# Substitutions in a nanobody against a Haladaptatus output domain

A tryptophan on a short helix is the landmark of this site on the halobacterial output domain-containing protein from Haladaptatus. Around it lie prolines, leucines and many acidic side chains. Every structure and outcome described here is computed, and none is measured.

Target sequence: MNNQSNMGKSERAICQFEGNDRPSETVLEAVATVEETEPWNLQPPLYGSLDPDALDSLLMSETPPEQVAFAYLGHDVTVGCDGHVIVE

Starting nanobody (VHH): QVQLQESGGGLVQAGGSLRLSCAASGTIGSFTLVGWYRQAPGKERELVAGITGSGRTYYADSVKSRFTISRDNAKNTVYLQMNSLKPEDTAVYYCAAHDYGYSYKYYWGQGTQVTVSS

This is the structural model for those sequences.
């Protein structure tokens, strides 16, 4: 029996979305930073690319995926279950 | 659907204070920016302060340190405390809600006049 194989990444041990913001809000703030604007100025809305409620439900679940990747505003966005966001 | 009602405007001497209230009916989600905008005669409406459902705040440079935005979740009400008022703060102040993750739409209140006399 190998319990170590179930602890391959840090997000498995502490992977729950942290902080005051929902995953979708964290994504919008990250994209807004790259776009050098405020989240409420982003056009079109995130909803057109990915349902913000669905993203939040998935990443805030009891057993979230390690990460979610999608396209938004010409960026490749990756958001991890630990709250890490990469905008390329 | 969100309906907004402003109150608290009026006439005040320069250096004085006013507190504006924006009472919301309906659900304000965590994505909703509730902002205070103002429009002086001959000028465009500008965002002066805002607060999101998660509590993140924004202030225009012209009002920083003098204005404070806050939310009372139990009353579903957003407040704008305006201190050290100047004649250039004279404007109609509007409360607006924007669900910026979901749509382009703003829901506007009717506005309340703030007049600051010298």
């Amino acid at each position: 029996m190998n319990n170590q194989s179930n602890m391959g990444k840090s997000e498995r041990a502490i992977c729950q979305f942290e902080g005051n913001d929902r995953p979708s809000e964290t994504v919008l703030e990250a994209v807004a930073t790259v776009e050098e604007t405020e989240p409420w100025n982003l056009q079109p809305p995130l909803y057109g690319s990915l349902d913000p409620d669905a993203l939040d439900s998935l990443l805030m679940s009891e057993t979230p995926p390690e990460q979610v990747a999608f396209a938004y505003l010409g960026h490749d966005v990756t958001v991890g279950c630990d709250g890490h966001v990469i905008v390329e | 659907q969100v309906q907004l009602q402003e109150s608290g405007g009026g006439l005040v001497q320069a250096g004085g204070s006013l507190r504006l209230s924006c009472a919301a009916s309906g659900t304000i989600g965590s994505f909703t920016l509730v902002g205070w905008y103002r429009q002086a005669p001959g000028k465009e409406r500008e965002l002066v302060a805002g607060i999101t459902g998660s509590g993140r705040t924004y202030y225009a440079d012209s009002v920083k340190s003098r204005f404070t935005i806050s939310r009372d979740n139990a009353k579903n009400t957003v407040y704008l405390q305006m201190n050290s008022l100047k004649p250039e703060d004279t404007a109609v102040y509007y409360c607006a809600a924007h669900d910026y993750g979901y749509s382009y739409k703003y829901y506007w209140g009717q506005g309340t006049q703030v007049t600051v006399s010298s």

Numbering is sequential along each chain and follows no antibody scheme. At the start, binder L33, Y58, H98 and Y100 gather around that tryptophan, target W40, while the backbone of binder G101 hydrogen-bonds to the backbone of target L46 and Y47. Each variant is made from the running best and compared with it.

## S30→G

Binder S30, in CDR1, hydrogen-bonds to target R22. With glycine in its place, predicted affinity is essentially unchanged, and the starting design remains the running best. G30 makes no lasting contact, which suggests that the serine's hydrogen bond contributes little here.

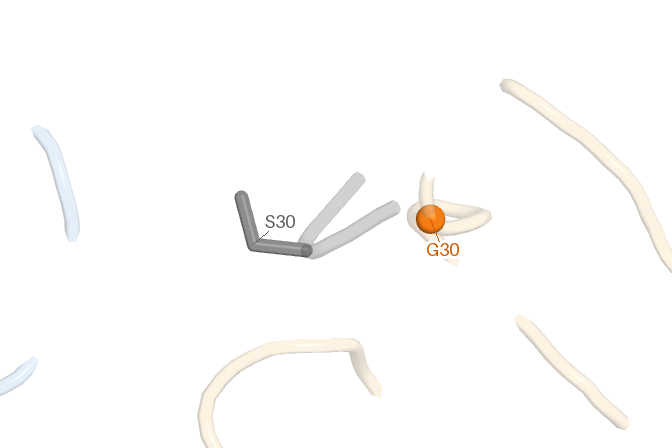
S30→G, with the old binder laid onto the new pose and no target residue near enough to draw; close-ups show old side chains gray, new ones orange and target residues blue. The close-ups each come from a single predicted structure, whose polar contacts are dashed; the discussion ignores those that don't recur across predictions.

## H98→L

In CDR3, leucine replaces H98, which rests against target W40. The variant comes out behind in the prediction. Its pose is too uncertain for contacts to be read, but a flat, polar ring may suit this spot beside the indole better than a branched aliphatic group.

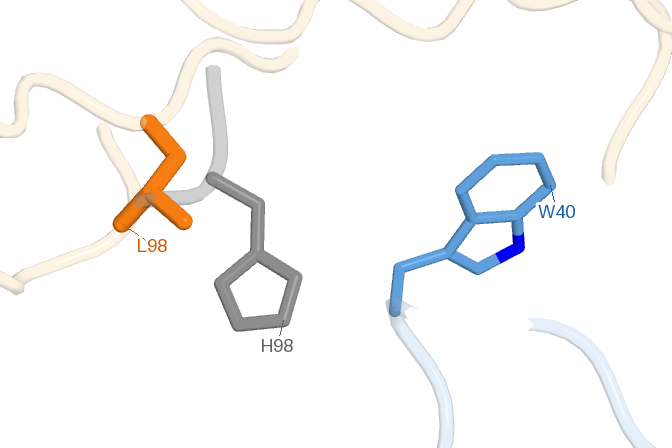
H98→L beside target W40, with the variant laid onto the earlier design's pose.

## F31→K and Y100→M

Two aromatic residues change together: CDR1 F31, which touches target R22, S24, E25, L28 and P52, and CDR3 Y100, which lies against target L28, P39 and W40. Predicted affinity falls. No reliable pose emerges, and although lost ring packing is a plausible cause, the effect cannot be divided between the substitutions.

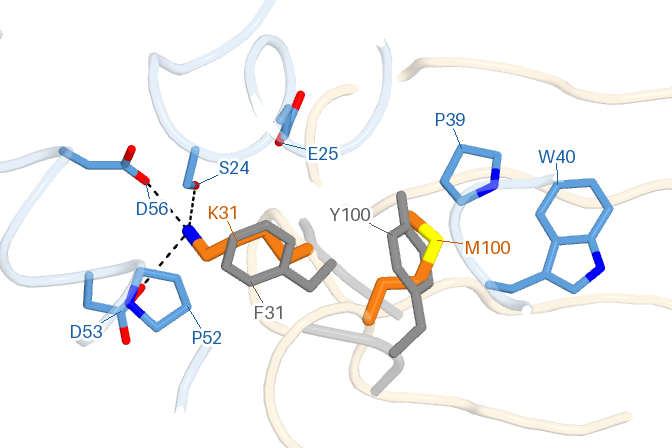
F31→K and Y100→M among target S24, E25, P39, W40, P52, D53 and D56.

## Y102→V

CDR3 Y102 lies against target Y47, P52 and D53 and hydrogen-bonds to D53. The valine variant scores far below the running best and cannot be placed with confidence. Valine is short and nonpolar, so it probably forfeits both the reach to Y47 and the bond to the aspartate.

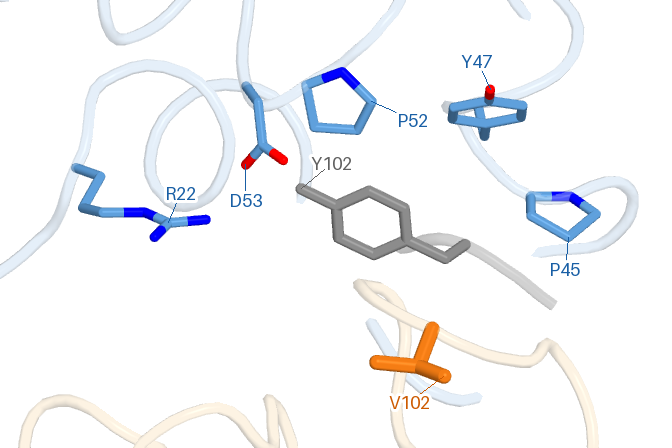
Y102→V laid onto the earlier design's pose, with target R22, P45, Y47, P52 and D53.

## Y100→V

This substitution changes only Y100, the CDR3 ring that meets target L28, P39 and W40. The variant comes out behind in the prediction, with no dependable pose. A small branched side chain likely cannot span this hydrophobic patch as tyrosine does.

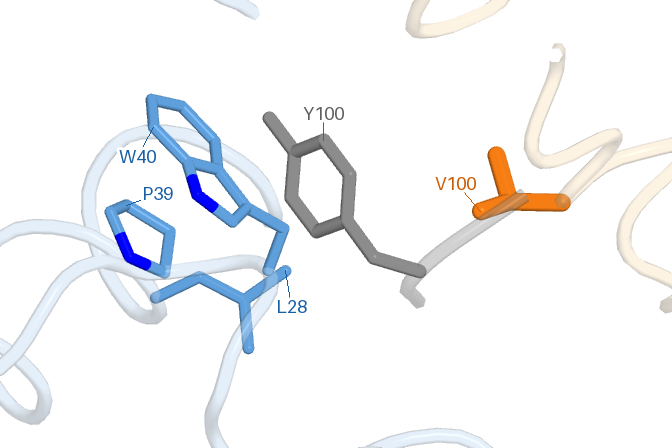
Y100→V laid onto the earlier design's pose, near target L28, P39 and W40.

## K105→Y

K105, further along CDR3, has no persistent contact with the target. Predicted affinity rises with tyrosine, and this variant becomes the running best. Y105 has no persistent contact either, so the interface does not explain the gain. An effect on the loop's own conformation is one possibility.

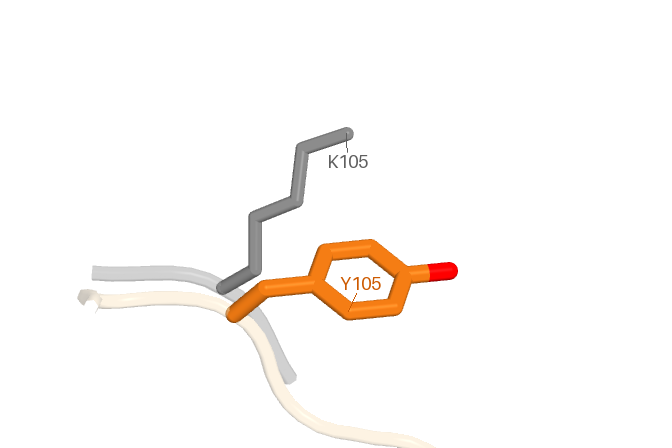
K105→Y, with no target residue close enough to draw.

## T52→P

Binder T52, in CDR2, does not steadily engage the target. The proline variant scores above the running best and is carried forward. Binder P52 now sits against target W40, and binder Y100 gains packing and a hydrogen bond with target E25. Proline rings often stack well on tryptophan, and this contact, perhaps with a stiffer CDR2, may account for the gain.

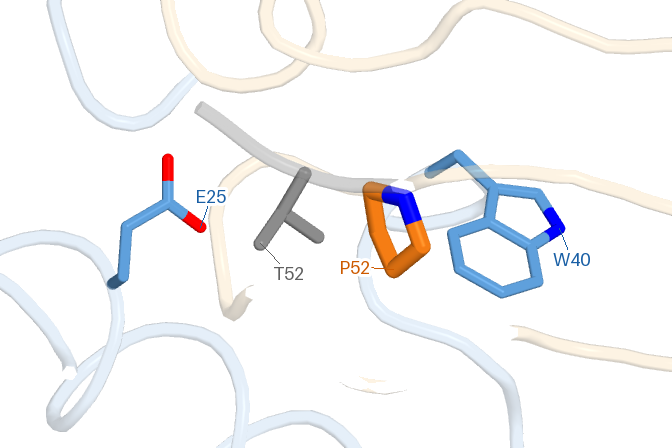
T52→P with target E25 and W40.

## F31→N

In the model of the running best, CDR1 F31 no longer holds the contacts it had at the start. With asparagine there, predicted affinity rises sharply, and the substitution is kept.

N31 hydrogen-bonds to target S24 and E25 and touches L28. Elsewhere, binder S30 regains its hydrogen bond to target R22, the backbone of binder S54 bonds to target E25, and binder R56 forms a salt bridge with target E38. A compact amide seems to suit the polar start of this helix, and may let both CDR1 and CDR2 settle against the target.

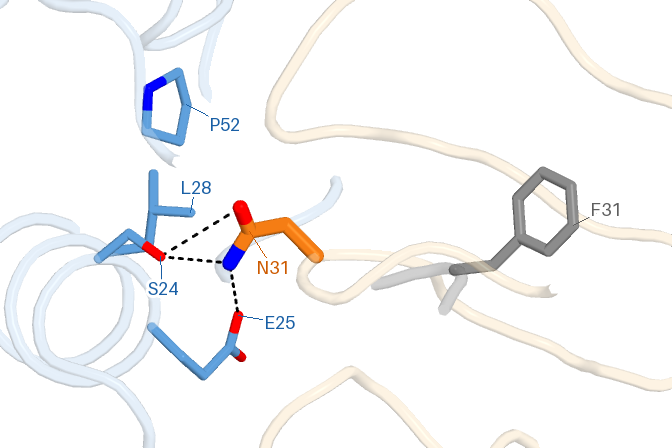
F31→N with target S24, E25, L28 and P52, the old binder laid onto the new pose.

## G101→V

CDR3 G101 pairs its backbone with that of target L46 and Y47. Valine puts the variant far behind in the prediction. The pairing survives, and V101 adds contact with target L28 and P52, but binder N31 leaves L28, and the links from the binder's S54 backbone to target E25 and from binder R56 to target E38 disappear. The added bulk probably displaces neighbors whose contacts matter more.

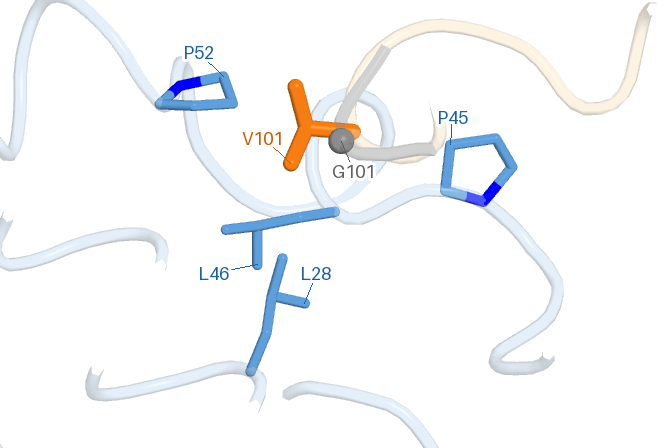
G101→V with target L28, P45, L46 and P52.

## Y102→R and S103→M

In CDR3, Y102 contacts target Y47, P52 and D53, hydrogen-bonding to the side chain and backbone of D53, while S103 only grazes target P45. The double substitution comes out ahead in the prediction and becomes the running best.

R102 still lies against Y47 and forms salt bridges with target D51 and D53. M103 remains marginal at P45, and binder S30 gains packing with target R22. Charge complementarity is a likely reason, though this variant alone cannot separate the two substitutions.

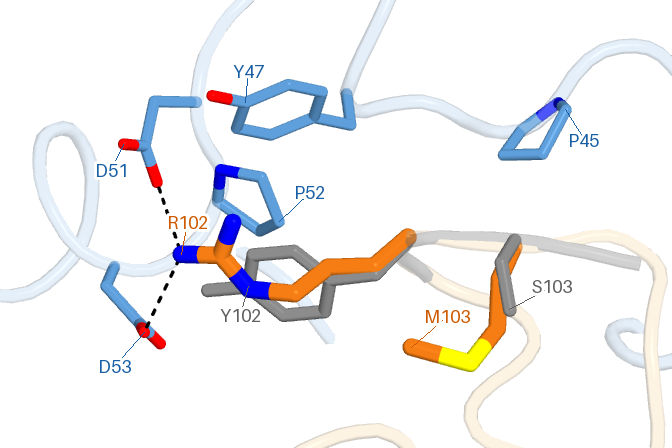
Y102→R and S103→M with target P45, Y47, D51, P52 and D53.

## Y104→N

The ring of CDR3 Y104 covers target Q43, P44 and P45. The asparagine variant scores about level with the running best and is not adopted. N104 only brushes Q43 and P45, while binder H98 gains contact with target W40. Either the ring contributes little or the new contact offsets its loss.

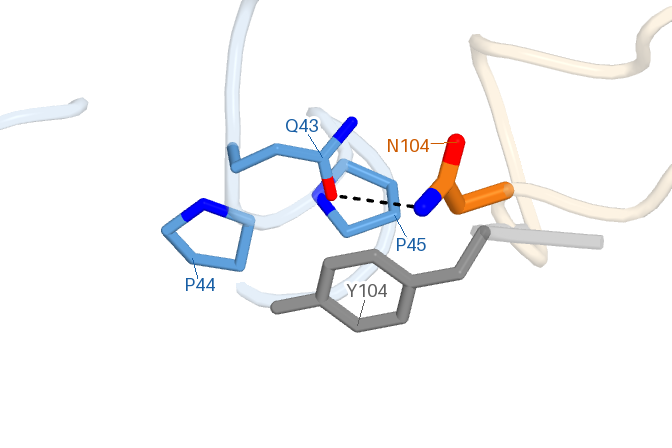
Y104→N beside target Q43, P44 and P45.

## H98→I

In the running best, CDR3 H98 makes only glancing contact with target W40. Predicted affinity falls with isoleucine. I98 has no stable target contact, binder S30 loses its hydrogen bond to target R22, and binder Y104 leaves target Q43 and P44, although binder S54 and M103 gain some packing. As with leucine, an aliphatic group may support the shape of CDR3 less well than histidine.

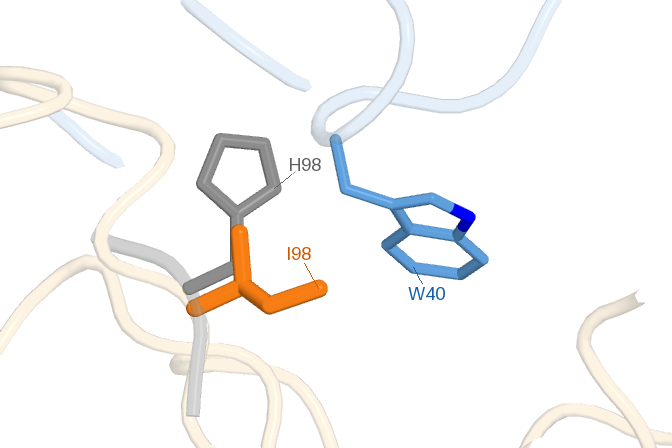
H98→I near target W40.

## S54→A

CDR2 S54 hydrogen-bonds to target E25 through its backbone and to E29 through its hydroxyl. The alanine variant scores far below the running best. A54 touches target D21 and E25 without either bond, and binder R56 and Y58 both lose target E38. The hydroxyl appears to hold CDR2 against this acidic surface in a way a methyl group cannot.

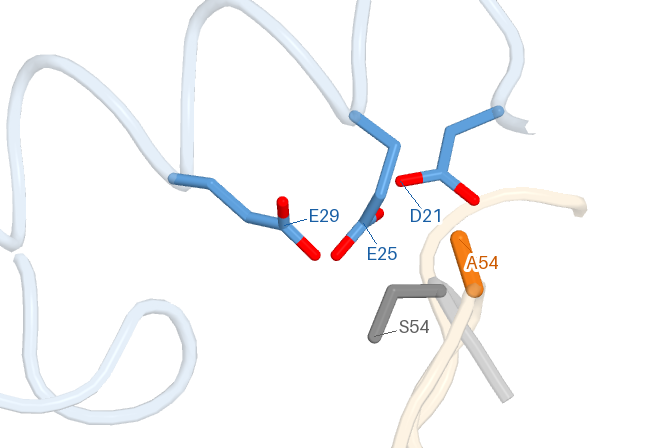
S54→A with target D21, E25 and E29.

## N31→L

Leucine, similar in size but nonpolar, replaces CDR1 N31, which hydrogen-bonds to target S24 and E25 and touches L28. Predicted affinity falls steeply. L31 fits against target S24, E25, L28 and P52 but makes no hydrogen bonds. Binder S30 also loses target R22, and binder R56 loses target E38. Together with the phenylalanine result, this suggests that position 31 needs polar bonding more than hydrophobic filling.

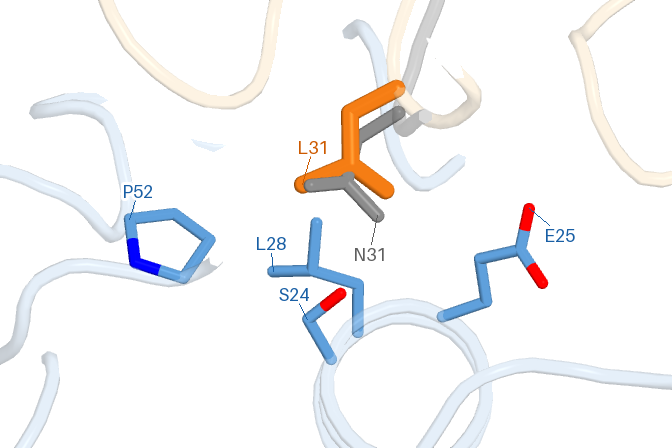
N31→L with target S24, E25, L28 and P52.

## R102→Y

CDR3 R102, which rests on target Y47 and pairs with D51 and D53, returns to tyrosine while binder M103 stays. The variant comes out behind in the prediction. Y102 contacts target Y47, P52 and D53 and hydrogen-bonds to both aspartates, and the contacts of binder H98 and Y104 shift toward target W40. This comparison isolates position 102 and suggests that a positive charge serves the aspartates better than neutral hydrogen bonds do.

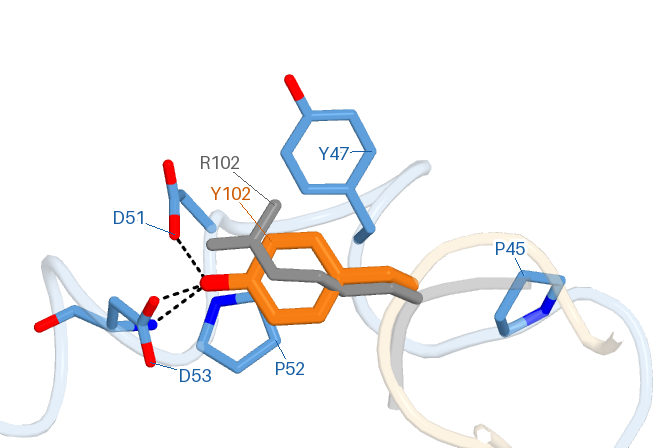
R102→Y with target P45, Y47, D51, P52 and D53.

## G101→F and M103→V

In CDR3, G101 bonds to the backbone of target L46 and Y47, and M103 skims target P45. With both replaced, the variant scores below the running best.

F101 keeps the backbone pairing and reaches target S24, E25, L28 and P52, while V103 stays peripheral. Binder N31 gives up its bonds to S24 and E25 and turns to target R22. The ring seems to compete for the space N31 uses, echoing valine at 101, though M103→V may share responsibility.

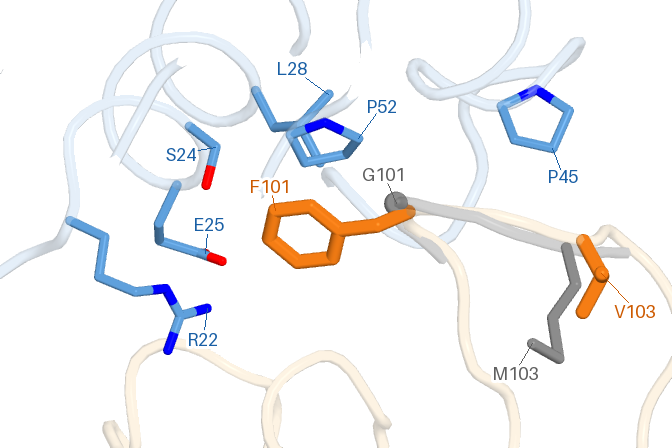
G101→F and M103→V with target R22, S24, E25, L28, P45 and P52.

## S30→N and S54→D

CDR1 S30 touches and hydrogen-bonds to target R22, and CDR2 S54 bonds to target E25 and E29. When both serines are replaced, predicted affinity falls by a wide margin, and no trustworthy pose is found. Repulsion between binder D54 and the target glutamates is a reasonable inference, but a contribution from N30 cannot be excluded.

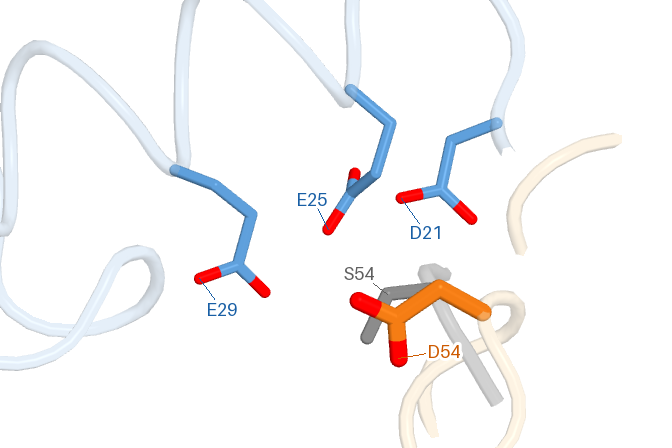
S54→D laid onto the earlier design's pose, with target D21, E25 and E29.

## L33→Y

CDR1 L33 is among the side chains enclosing target W40. Tyrosine leaves the variant far behind in the prediction. Y33 still touches W40, and binder H98 gains a bond to that residue's backbone, but binder framework L47 loses the tryptophan. The binder's S54 backbone bond to target E25 and its R56 salt bridge to target E38 also vanish. The larger ring probably overfills the pocket and shifts CDR2.

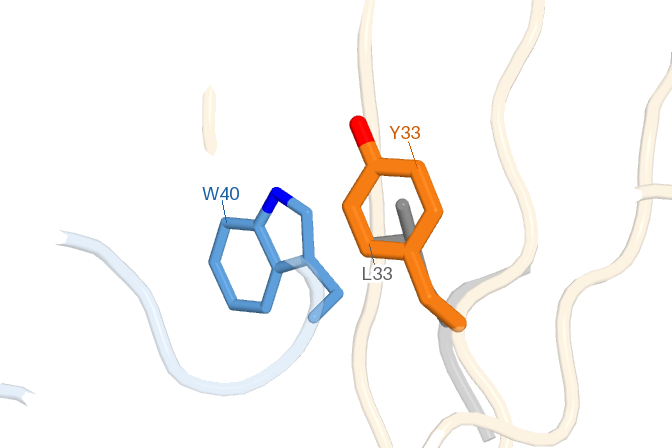
L33→Y against target W40.

## The overall best: F31→N, T52→P, Y102→R, S103→M and K105→Y

The design carrying these substitutions scores far above the starting nanobody, and its interface is predicted with confidence.

Final sequence: QVQLQESGGGLVQAGGSLRLSCAASGTIGSNTLVGWYRQAPGKERELVAGIPGSGRTYYADSVKSRFTISRDNAKNTVYLQMNSLKPEDTAVYYCAAHDYGRMYYYYWGQGTQVTVSS

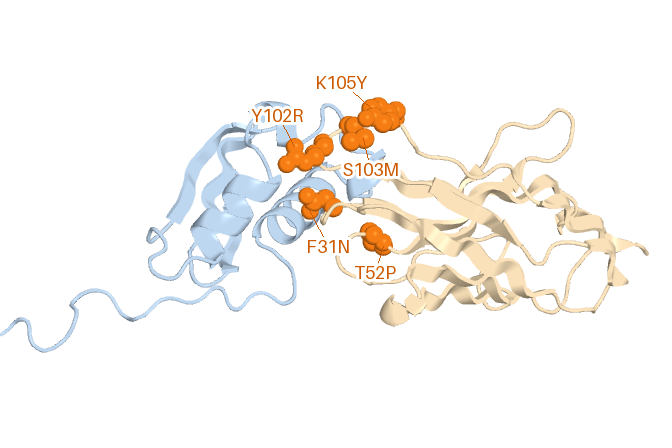
The whole final complex, with the target pale blue, the binder pale orange and the side chains that differ from the start as orange spheres.

## What this target wants from a binder

The predictions favor a snug pocket around target W40, built from binder L33, L47, P52, Y58 and Y100. Proline is preferred to threonine at 52, leucine to the larger tyrosine at 33, and tyrosine to the smaller valine at 100. Nearby, histidine at 98 does better than either aliphatic replacement.

For the target's acidic surface, they favor hydrogen-bond donors and positive charge. Binder N31 meets target S24 and E25, binder S54 meets target E25 and E29, and binder R102 pairs with target D51 and D53 while lying on Y47. Binder R56 bridges target E29 and E38. It is never substituted, but its link to E38 disappears in several of the largest predicted losses.

Binder position 101 is best left as glycine, which pairs with the backbone of target L46 and Y47 and leaves room for N31. Binder positions 30 and 104 appear more tolerant, tyrosine is favored at 105 without direct contact, and M103 has no separately demonstrated benefit.

The predictions disfavor added bulk at binder 33 and 101, nonpolar side chains at 31, 54 and 102, and probably a negative charge at 54. Extra packing tends not to pay when it costs the polar contacts around target E25, E29 and E38.